# Mutating an antibody Fv against a Rhizobium prophage antirepressor-like protein

The target is a prophage antirepressor-like protein from Rhizobium, or possibly one domain of it: MNFPRINTMTTEMHTGDVQRLRFVVLNGSAAYFLAKDVGSLIGLRADDDGDYRSVLEQFGISFFDAVVSDQSGPIGSHALITEQDYKRLIAEAIKRLAVA

The starting Fv is: VH: QVQLVQSGAEVKKPGASVKVSCKASGYTFTDYAIHWVRQAPGQGLEWMGTIIPELNLLNYAQKFQGRVSMTRDTSTSTVYMELSSLRYEDTAVYYCARASRNLEFSLSYLRHSYLDYWGQGTLVTVSS VL: QSVLTQPASVSGSPGQSITISCTGTSSDVGDDGYVSWYQQHPGKAPKLMIYEVSKRPSGVSSRFSGSKSGNTASLTISGLQAEDEADYYCFSYLNFTQAVFGGGTKLTVL

Co-folded model of the target and the binder:
């Protein structure tokens, strides 16, 4: 079974720091971001178990779990969010920074 | 009519930085990615990277990783490319170019894209 | 860094057909890859001639055509004219995050 391959892009935080964002393309047609990278990017804190789900759910995010791979093979199951939800999260994070 | 208008020519010393602007008009700025491409005198085209304004995503050629910074200002429909630690071999014409719009501009179709409109180019000369 | 391989130069006489090749791998030019071609006259910005392997943008002469076979894309110019004398570049994505131009081909019209 071929697991989706991770692709890495970068983004710039408002602080000037550059962070990576990993995504996969499923069924050749839809892109999904690793929820862990998105949570970290927008300054969210994981719970005590390192989980971002409960915090991201405050933004109305639904998750899709899948096993993903890199050049070395499968790297386990990861929570994924849609490209559209990523757009929403970035827009919300920008609003919070402008107010602050 | 789609236009990409770049800032004027620059002369810089080795070790300095340069920031080139590219103002887009005639289309919805956030619907299209912008690529940066350079061409040293007598040489071929060299891809430097891509900025995806709507997603605030950056994709730099490995050769320029650590020296290039691409930013955008959606209120002025302008992208910027900054190249730091300039060397003599960075003397080139720098172009911005618009990537074609794929199905609602999705990353899953990024590999289908092509560069349909180009800026006029900005000559950057690195000289002591 | 991987590059797309083009011949450094090609030449032809007015009225003839010529073909410029662009060779990569199965992951960039091959089965799932798309290629575009750009014409550049001296001192000018590049101009898109062919996209998605074989499609022509509006305003580009039907004398320009594109194809691919295996890991090689081809730009064919029929009915060669003096104004076709220019540099030609292919472009493709190596993966979802890295793109590359070919080395360029100088076309001379004899």
């Amino acid at each position: 079974m071929n697991f989706p391959r991770i692709n890495t892009m970068t983004t710039e935080m408002h602080t000037g720091d550059v962070q990576r964002l990993r995504f996969v393309v499923l069924n050749g047609s839809a892109a999904y971001f690793l929820a862990k990278d998105v949570g970290s990017l927008i300054g969210l804190r994981a719970d005590d178990d390192g989980d971002y789900r409960s915090v991201l759910e405050q933004f109305g995010i639904s998750f899709f779990d899948a096993v993903v791979s890199d050049q070395s093979g499968p790297i386990g199951s990861h929570a994924l969010i849609t490209e559209q939800d990523y757009k929403r999260l970035i827009a919300e994070a920008i609003k919070r920074l402008a107010v602050a | 009519q789609v236009q990409l208008v770049q800032s004027g020519a620059e002369v810089k010393k080795p070790g300095a930085s340069v920031k080139v602007s590219c103002k887009a008009s005639g289309y919805t700025f956030t619907d299209y990615a912008i690529h940066w491409v350079r061409q040293a005198p007598g040489q071929g085209l060299e891809w430097m990277g891509t900025i995806i304004p709507e997603l605030n995503l950056l994709n730099y050629a490995q050769k320029f990783q650590g020296r290039v910074s691409m930013t955008r200002d959606t209120s002025t429909s302008t992208v910027y490319m900054e190249l730091s630690s300039l060397r003599y071999e960075d003397t080139a014409v720098y172009y911005c170019a618009r990537a074609s719009r794929n199905l609602e501009f999705s990353l899953s179709y990024l590999r289908h894209s092509y560069l349909d409109y180009w800026g006029q180019g900005t000559l950057v000369t690195v000289s002591s | 860094q991987s590059v797309l391989t083009q011949p450094a130069s090609v030449s032809g006489s007015p009225g003839q057909s010529i073909t410029i090749s662009c060779t990569g791998t199965s992951s960039d030019v091959g089965d799932d890859g798309y290629v575009s071609w750009y014409q550049q006259h001296p001192g000018k910005a590049p101009k898109l001639m062919i996209y998605e392997v074989s499609k022509r943008p509006s305003g580009v002469s039907s004398r320009f055509s594109g194809s691919k076979s295996g890991n090689t894309a081809s730009l064919t110019i029929s009915g060669l004219q003096a104004e076709d004398e220019a540099d030609y570049y292919c472009f493709s994505y190596l993966n979802f995050t890295q793109a590359v131009f070919g080395g360029g081909t100088k076309l001379t019209v004899l």

Every structure and every change in binding described here is a prediction, not a measurement.

## The rim of the site and CDR-H2

The first variant combines VH Leu55Phe, VH Tyr109Trp and VL Phe96Arg, numbered sequentially along each chain. VH Leu55 lies against the target's helical Glu83, Tyr86 and Lys87, VH Tyr109 against target Ser29, and VL Phe96 against target Asn7, Phe23 and Val25. The variant is predicted to bind far worse, so the starting design remains the incumbent, the best so far. No reliable pose emerges, though placing arginine on a largely nonpolar patch is one plausible cost.

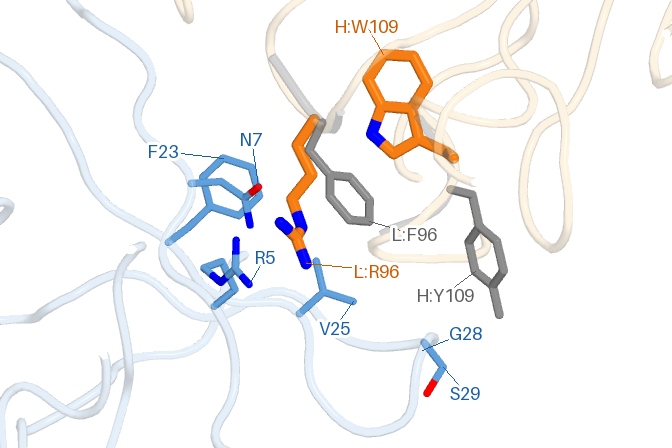
VL Phe96Arg and VH Tyr109Trp are overlaid on the incumbent's pose near target Asn7, Phe23, Val25 and Ser29, with old side chains gray, new ones orange and target residues blue. In every panel, a dashed line is a polar contact in that particular model; the text follows the consensus of the predictions, so the two can differ.

Next come VH Ser108Thr and VH Tyr109Gln. Both original residues touch target Ser29, and the serine also hydrogen-bonds to its backbone and fits against target Val25 and Ala30. The pair is predicted to be strongly deleterious. The modelled complex is uncertain; threonine's extra methyl may crowd a snug site, or the aromatic ring may be missed.

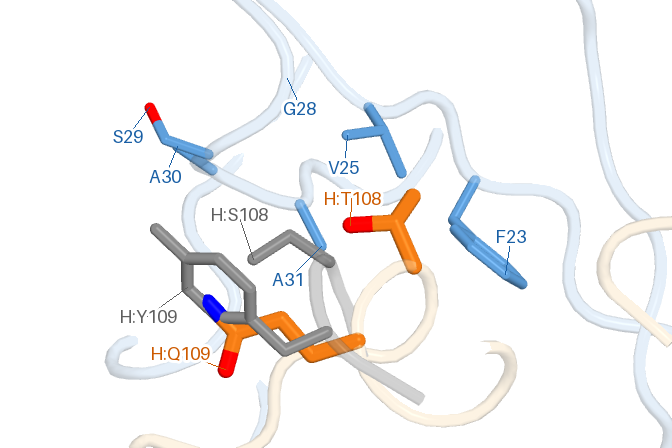
VH Ser108Thr and VH Tyr109Gln are overlaid on the incumbent's pose beside target Val25, Ser29 and Ala30.

VH Leu58Lys changes a residue that hydrogen-bonds through its backbone to target Thr10. This variant is predicted to bind worse. It has no dependable pose, and the old contacts do not explain the loss, since lysine offers the same backbone groups.

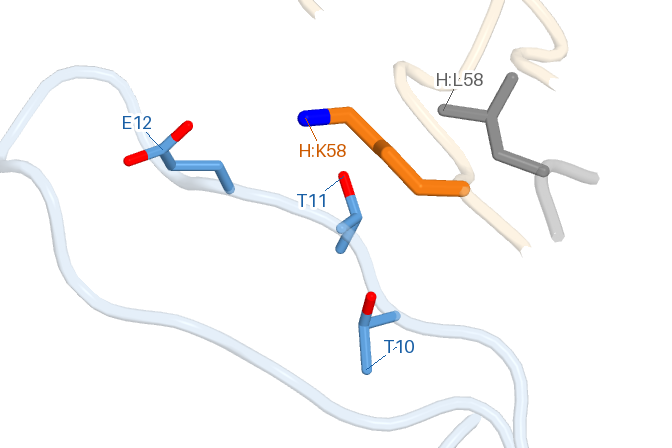
VH Leu58Lys is shown with target Thr10, Thr11 and Glu12.

VH Leu55Phe now appears alone, replacing the leucine that rests on target Glu83, Tyr86 and Lys87 and bonds through its backbone to Tyr86. The mutation is predicted to be strongly deleterious. Its geometry is unresolved, but with this loop already close against the helix, a rigid ring may lack room.

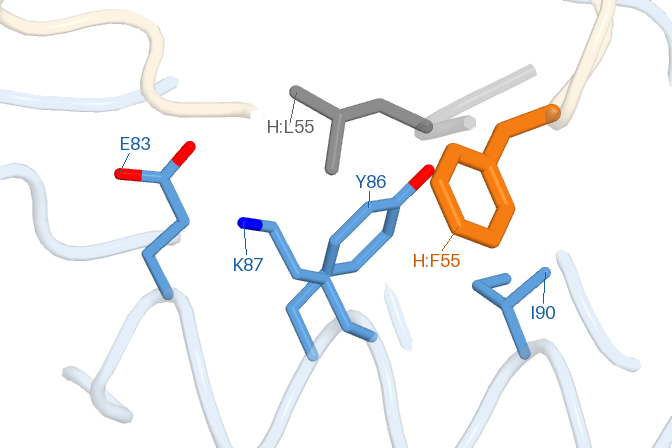
VH Leu55Phe is shown with target Glu83, Tyr86, Lys87 and Ile90.

## CDR-H3 and CDR-L3 on the aromatic patch

The next variant joins VH Leu58Lys, VH Leu107Phe and VL Phe96Tyr. VH Leu58 pairs with target Thr10, VH Leu107 contacts target Phe23, Phe33 and Glu83, and VL Phe96 covers target Asn7, Phe23 and Val25. It is predicted to bind far better, and all three mutations pass into the new incumbent.

Each new residue keeps its predecessor's contacts. VH Phe107 also reaches target Met9 and Tyr86, and the VL Tyr96 backbone bonds to target Asn7. Elsewhere, VH Phe105 gains a backbone hydrogen bond to target Lys87, while VH Leu55 loses its hold on target Tyr86 and Lys87. Fuller coverage of the hydrophobic patch by VH Phe107 is an attractive explanation, but no variant isolates it. VH Lys58, unfavorable alone, may simply be a passenger.

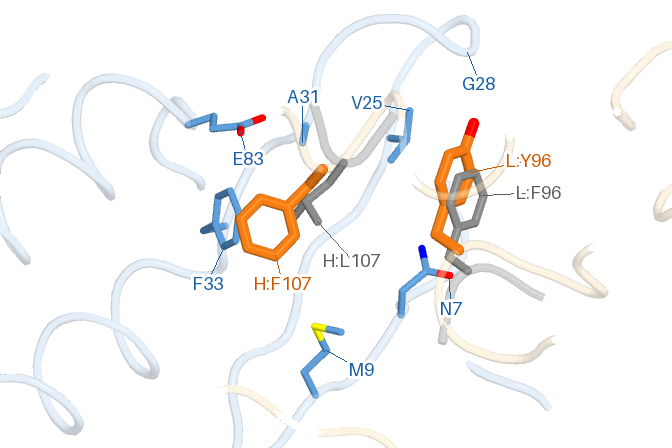
VH Leu107Phe and VL Phe96Tyr are shown among target Asn7, Met9, Val25, Phe33 and Glu83.

VH Phe107His alters that newly placed ring, and VL Asn95Phe replaces a residue that only grazes target Asn7. Together they are predicted to be strongly deleterious. No trustworthy structure results, but the smaller, more polar histidine is probably a poor partner for target Met9, Phe23 and Phe33.

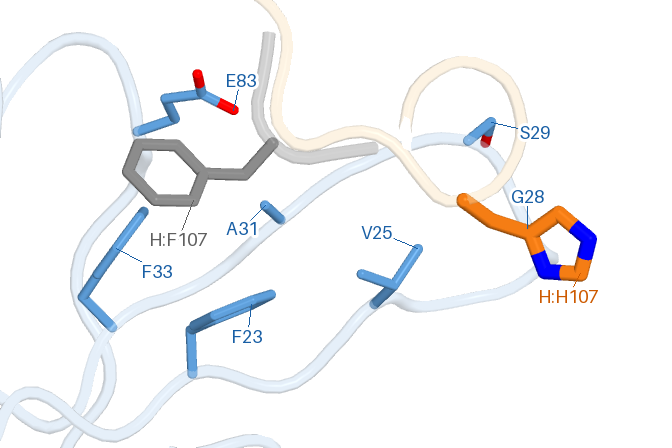
VH Phe107His is overlaid on the incumbent's pose near target Phe23, Phe33 and Glu83.

VH Phe105Val and VL Tyr96Val each trade a ring for a short branched side chain. VH Phe105 bonds through its backbone to target Lys87, while VL Tyr96 spans target Asn7, Phe23 and Val25. The variant is predicted to bind worse. VH Val105 keeps its bond, but VL Val96 loses both the hydrogen bond to target Asn7 and the contact with target Val25. That shorter reach is the likelier cause, and new contacts from VH Leu55 and VH Ser108 apparently do not compensate.

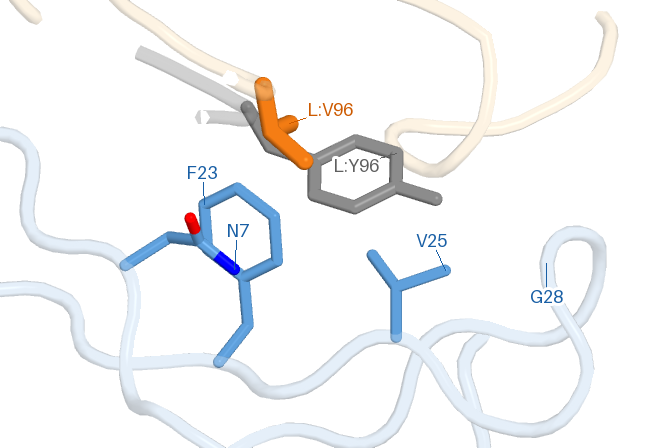
VL Tyr96Val is shown with target Asn7, Phe23 and Val25.

The same two positions change in VH Phe105Tyr and VL Tyr96Lys, accompanied by VH Ile52Val at a residue touching target Met9. Predicted binding is far worse. The binder cannot be placed with confidence, though lysine, like arginine earlier, would bring a charge beside the nonpolar target Phe23 and Val25.

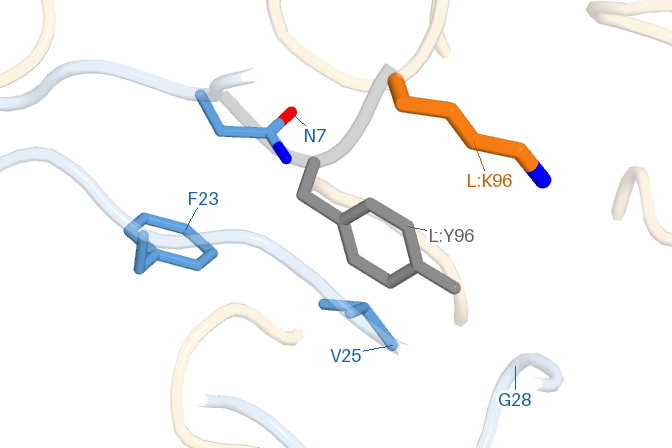
VL Tyr96Lys is overlaid on the incumbent's pose beside target Asn7, Phe23 and Val25.

## Between the target's helix and its Met9 strand

VH Leu55Phe returns, now in an incumbent whose leucine only brushes target Thr11, Tyr86 and Ile90. The mutation is predicted to be beneficial and is carried forward. The ring settles against target Tyr86, Lys87 and Ile90, which offer aromatic and aliphatic surface. The three mutations adopted earlier seem to have opened a gap that phenylalanine can fill. An identical substitution can thus have opposite effects in two closely related designs.

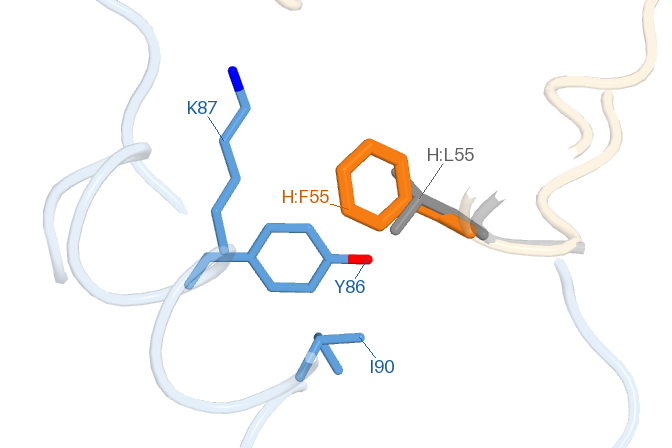
VH Leu55Phe is shown with target Tyr86, Lys87 and Ile90.

VH Leu57Tyr is paired with VH Ser106Lys. The leucine sits on target Met9 and Leu21, and the serine hydrogen-bonds to target Glu83. This variant is predicted to bind far worse. With no credible pose, crowding by either larger residue is only a guess. Putting lysine near a glutamate evidently does not guarantee a gain.

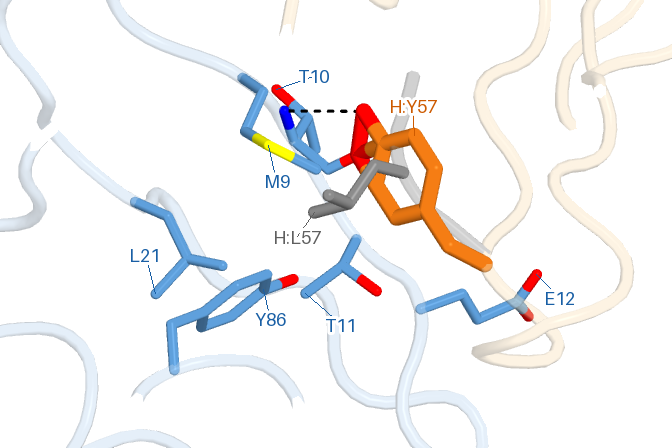
VH Leu57Tyr is shown with target Met9, Thr11, Leu21 and Tyr86.

VH Leu57Met and VH Ser106Tyr act on those same contacts. They are predicted to be strongly deleterious. Methionine retains target Met9 and Leu21 and adds Tyr86, whereas VH Tyr106 bonds to target Glu83 only through its backbone. VH Phe107 slips off target Phe23, VH Phe105 and VL Tyr96 lose their hydrogen bonds, and VH Arg101 approaches the like-charged target Lys87. The bulky tyrosine may be displacing CDR-H3, although its effect cannot be separated from the methionine's.

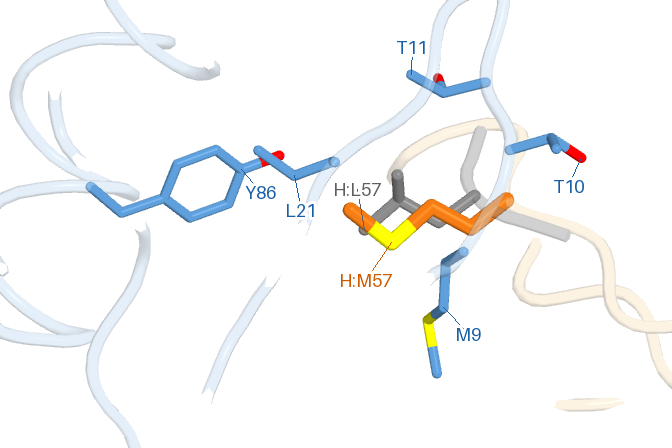
VH Leu57Met is shown with target Met9, Leu21 and Tyr86.

On its own, VH Ile52Val trims one carbon from a side chain resting on target Met9. The variant is predicted to bind worse. Valine scarcely reaches the methionine, which suggests that even this small hydrophobic contact matters.

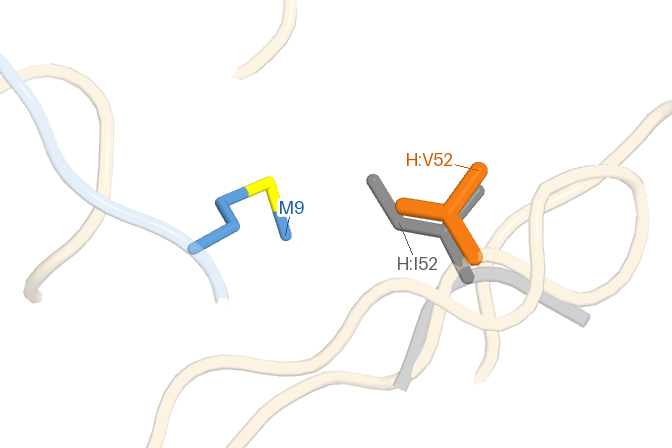
VH Ile52Val is shown with target Met9.

VH Asn59Glu and VL Thr97Val change residues that contact target Met9 and Phe23, respectively. The pair is predicted to be beneficial, and both join the incumbent. VH Glu59 makes only glancing contact with target Thr8 and Met9, while VL Val97 keeps target Phe23 and adds Asn7 and Met9. Valine has threonine's shape with a methyl in place of the hydroxyl, which plausibly suits this greasy surface, but neither mutation is tested alone.

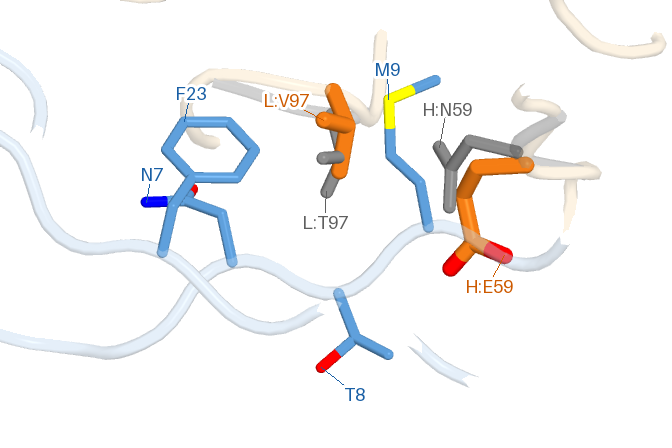
VL Thr97Val and VH Asn59Glu are shown with target Asn7, Thr8, Met9 and Phe23.

## Across the face of the target's strands

Another variant carries VH Leu57Val, VH Leu110Tyr and VL Tyr96Asn. VH Leu57 now touches target Met9, Thr11 and Leu21, VH Leu110 skims target Phe23, and VL Tyr96 covers target Asn7, Phe23 and Val25. It is predicted to bind far worse. The pose is uncertain, but shortening two well-packed side chains probably gives up useful buried surface.

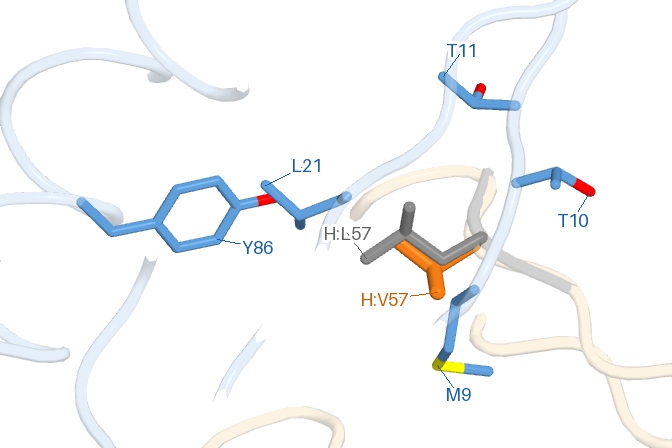
VH Leu57Val is overlaid on the incumbent's pose near target Met9, Thr11 and Leu21.

VH Ile52Val and VH Leu57Tyr alter two residues that share target Met9. The combination is predicted to be strongly deleterious. There is no reliable structure to inspect. Because the valine alone costs less in an earlier incumbent, the tyrosine probably adds a penalty, perhaps through its bulk near target Leu21.

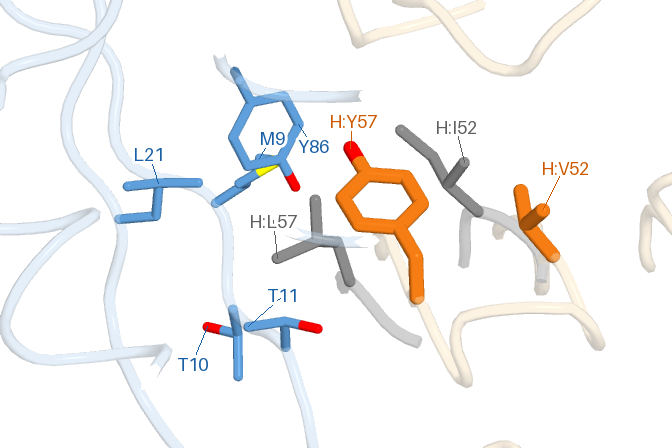
VH Leu57Tyr and VH Ile52Val are shown with target Met9, Thr11, Leu21 and Tyr86.

VH Ile52Pro comes with VH Phe107Met. The isoleucine contacts target Met9, and the phenylalanine lies among target Phe23, Phe33, Glu83 and Tyr86. Binding is predicted to be far worse. Both new residues touch target Met9, but VH Met107 misses target Tyr86, and VH Phe55 comes away from target Tyr86 and Lys87. A regained salt bridge from VH Glu54 to target Lys87 does not rescue the variant. Proline may reshape CDR-H2, and flexible methionine may fit the aromatic cluster less well than a ring.

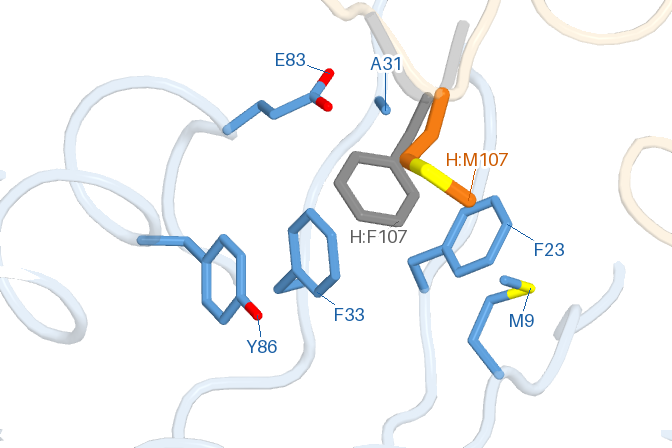
VH Phe107Met is shown with target Met9, Phe23, Phe33, Glu83 and Tyr86.

VH Leu57Lys, VH Lys58Phe and VH Ser108Arg are made together. VH Leu57 rests on target Met9, Thr11 and Leu21, and VH Ser108 nestles against target Val25, Ser29 and Ala30. VH Lys58 pairs with target Thr10 and by now forms a salt bridge with target Glu12. The variant is predicted to bind far worse. No clear pose is found, but two long charged side chains in close-packed sites and the removal of a salt bridge could each contribute.

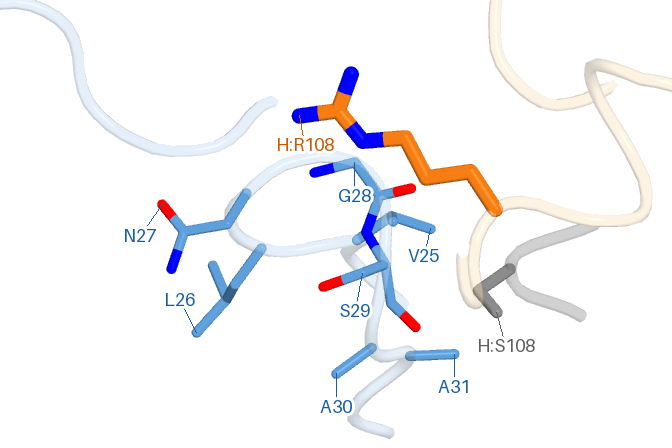
VH Ser108Arg is overlaid on the incumbent's pose beside target Val25, Gly28, Ser29 and Ala30.

VH Lys58Ile, VH Ser106Asp and VL Asn95Leu replace, in turn, the partner of target Thr10 and Glu12, the hydroxyl bonded to target Glu83, and a marginal neighbor of target Asn7. The set is predicted to be strongly deleterious. The structure is again doubtful, but charge offers a likely reason: aspartate would repel target Glu83, and isoleucine cannot form the salt bridge.

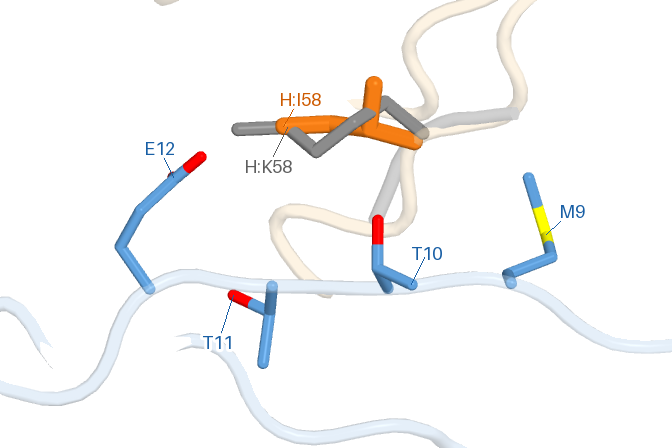
VH Lys58Ile is overlaid on the incumbent's pose near target Thr10, Thr11 and Glu12.

## The interface as a whole

The best design carries VH Leu55Phe, Leu58Lys, Asn59Glu and Leu107Phe with VL Phe96Tyr and Thr97Val. It is predicted to bind far better than the starting Fv, and its interface is modelled with confidence.

Its sequence is: VH: QVQLVQSGAEVKKPGASVKVSCKASGYTFTDYAIHWVRQAPGQGLEWMGTIIPEFNLKEYAQKFQGRVSMTRDTSTSTVYMELSSLRYEDTAVYYCARASRNLEFSFSYLRHSYLDYWGQGTLVTVSS VL: QSVLTQPASVSGSPGQSITISCTGTSSDVGDDGYVSWYQQHPGKAPKLMIYEVSKRPSGVSSRFSGSKSGNTASLTISGLQAEDEADYYCFSYLNYVQAVFGGGTKLTVL

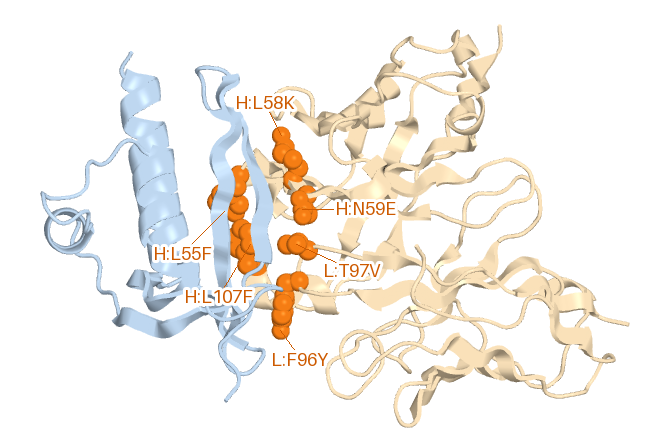
The whole final complex is shown with the target pale blue, the binder pale orange and the side chains that differ from the start as orange spheres.

The predictions favor a binder that covers the nonpolar face of the target's strands and the adjoining helix. They prefer phenylalanine at VH 107 among target Phe23, Phe33 and Tyr86, and an aromatic ring at VL 96 over target Asn7, Phe23 and Val25. Around target Met9 they favor fitted aliphatic residues: VH Ile52, VH Leu57 and probably VL Val97. Phenylalanine at VH 55 suits the helix, but apparently only once other changes leave room for it.

The favored polar contacts come from small serines at VH 106 and VH 108, bonded to target Glu83 and the backbone of target Ser29. VH Asn56 and VH Lys58 hold the target strand from Thr10 to Glu12, although the lysine is not shown to help by itself.

The predictions argue against shortening VH 52, VH 57 or VL 96, putting charged or polar side chains on the hydrophobic patch, enlarging either serine or placing tyrosine at VH 57, and setting an acid beside target Glu83. Most of these warnings rest on combined mutations, so they are firmer as a pattern than as verdicts on single residues.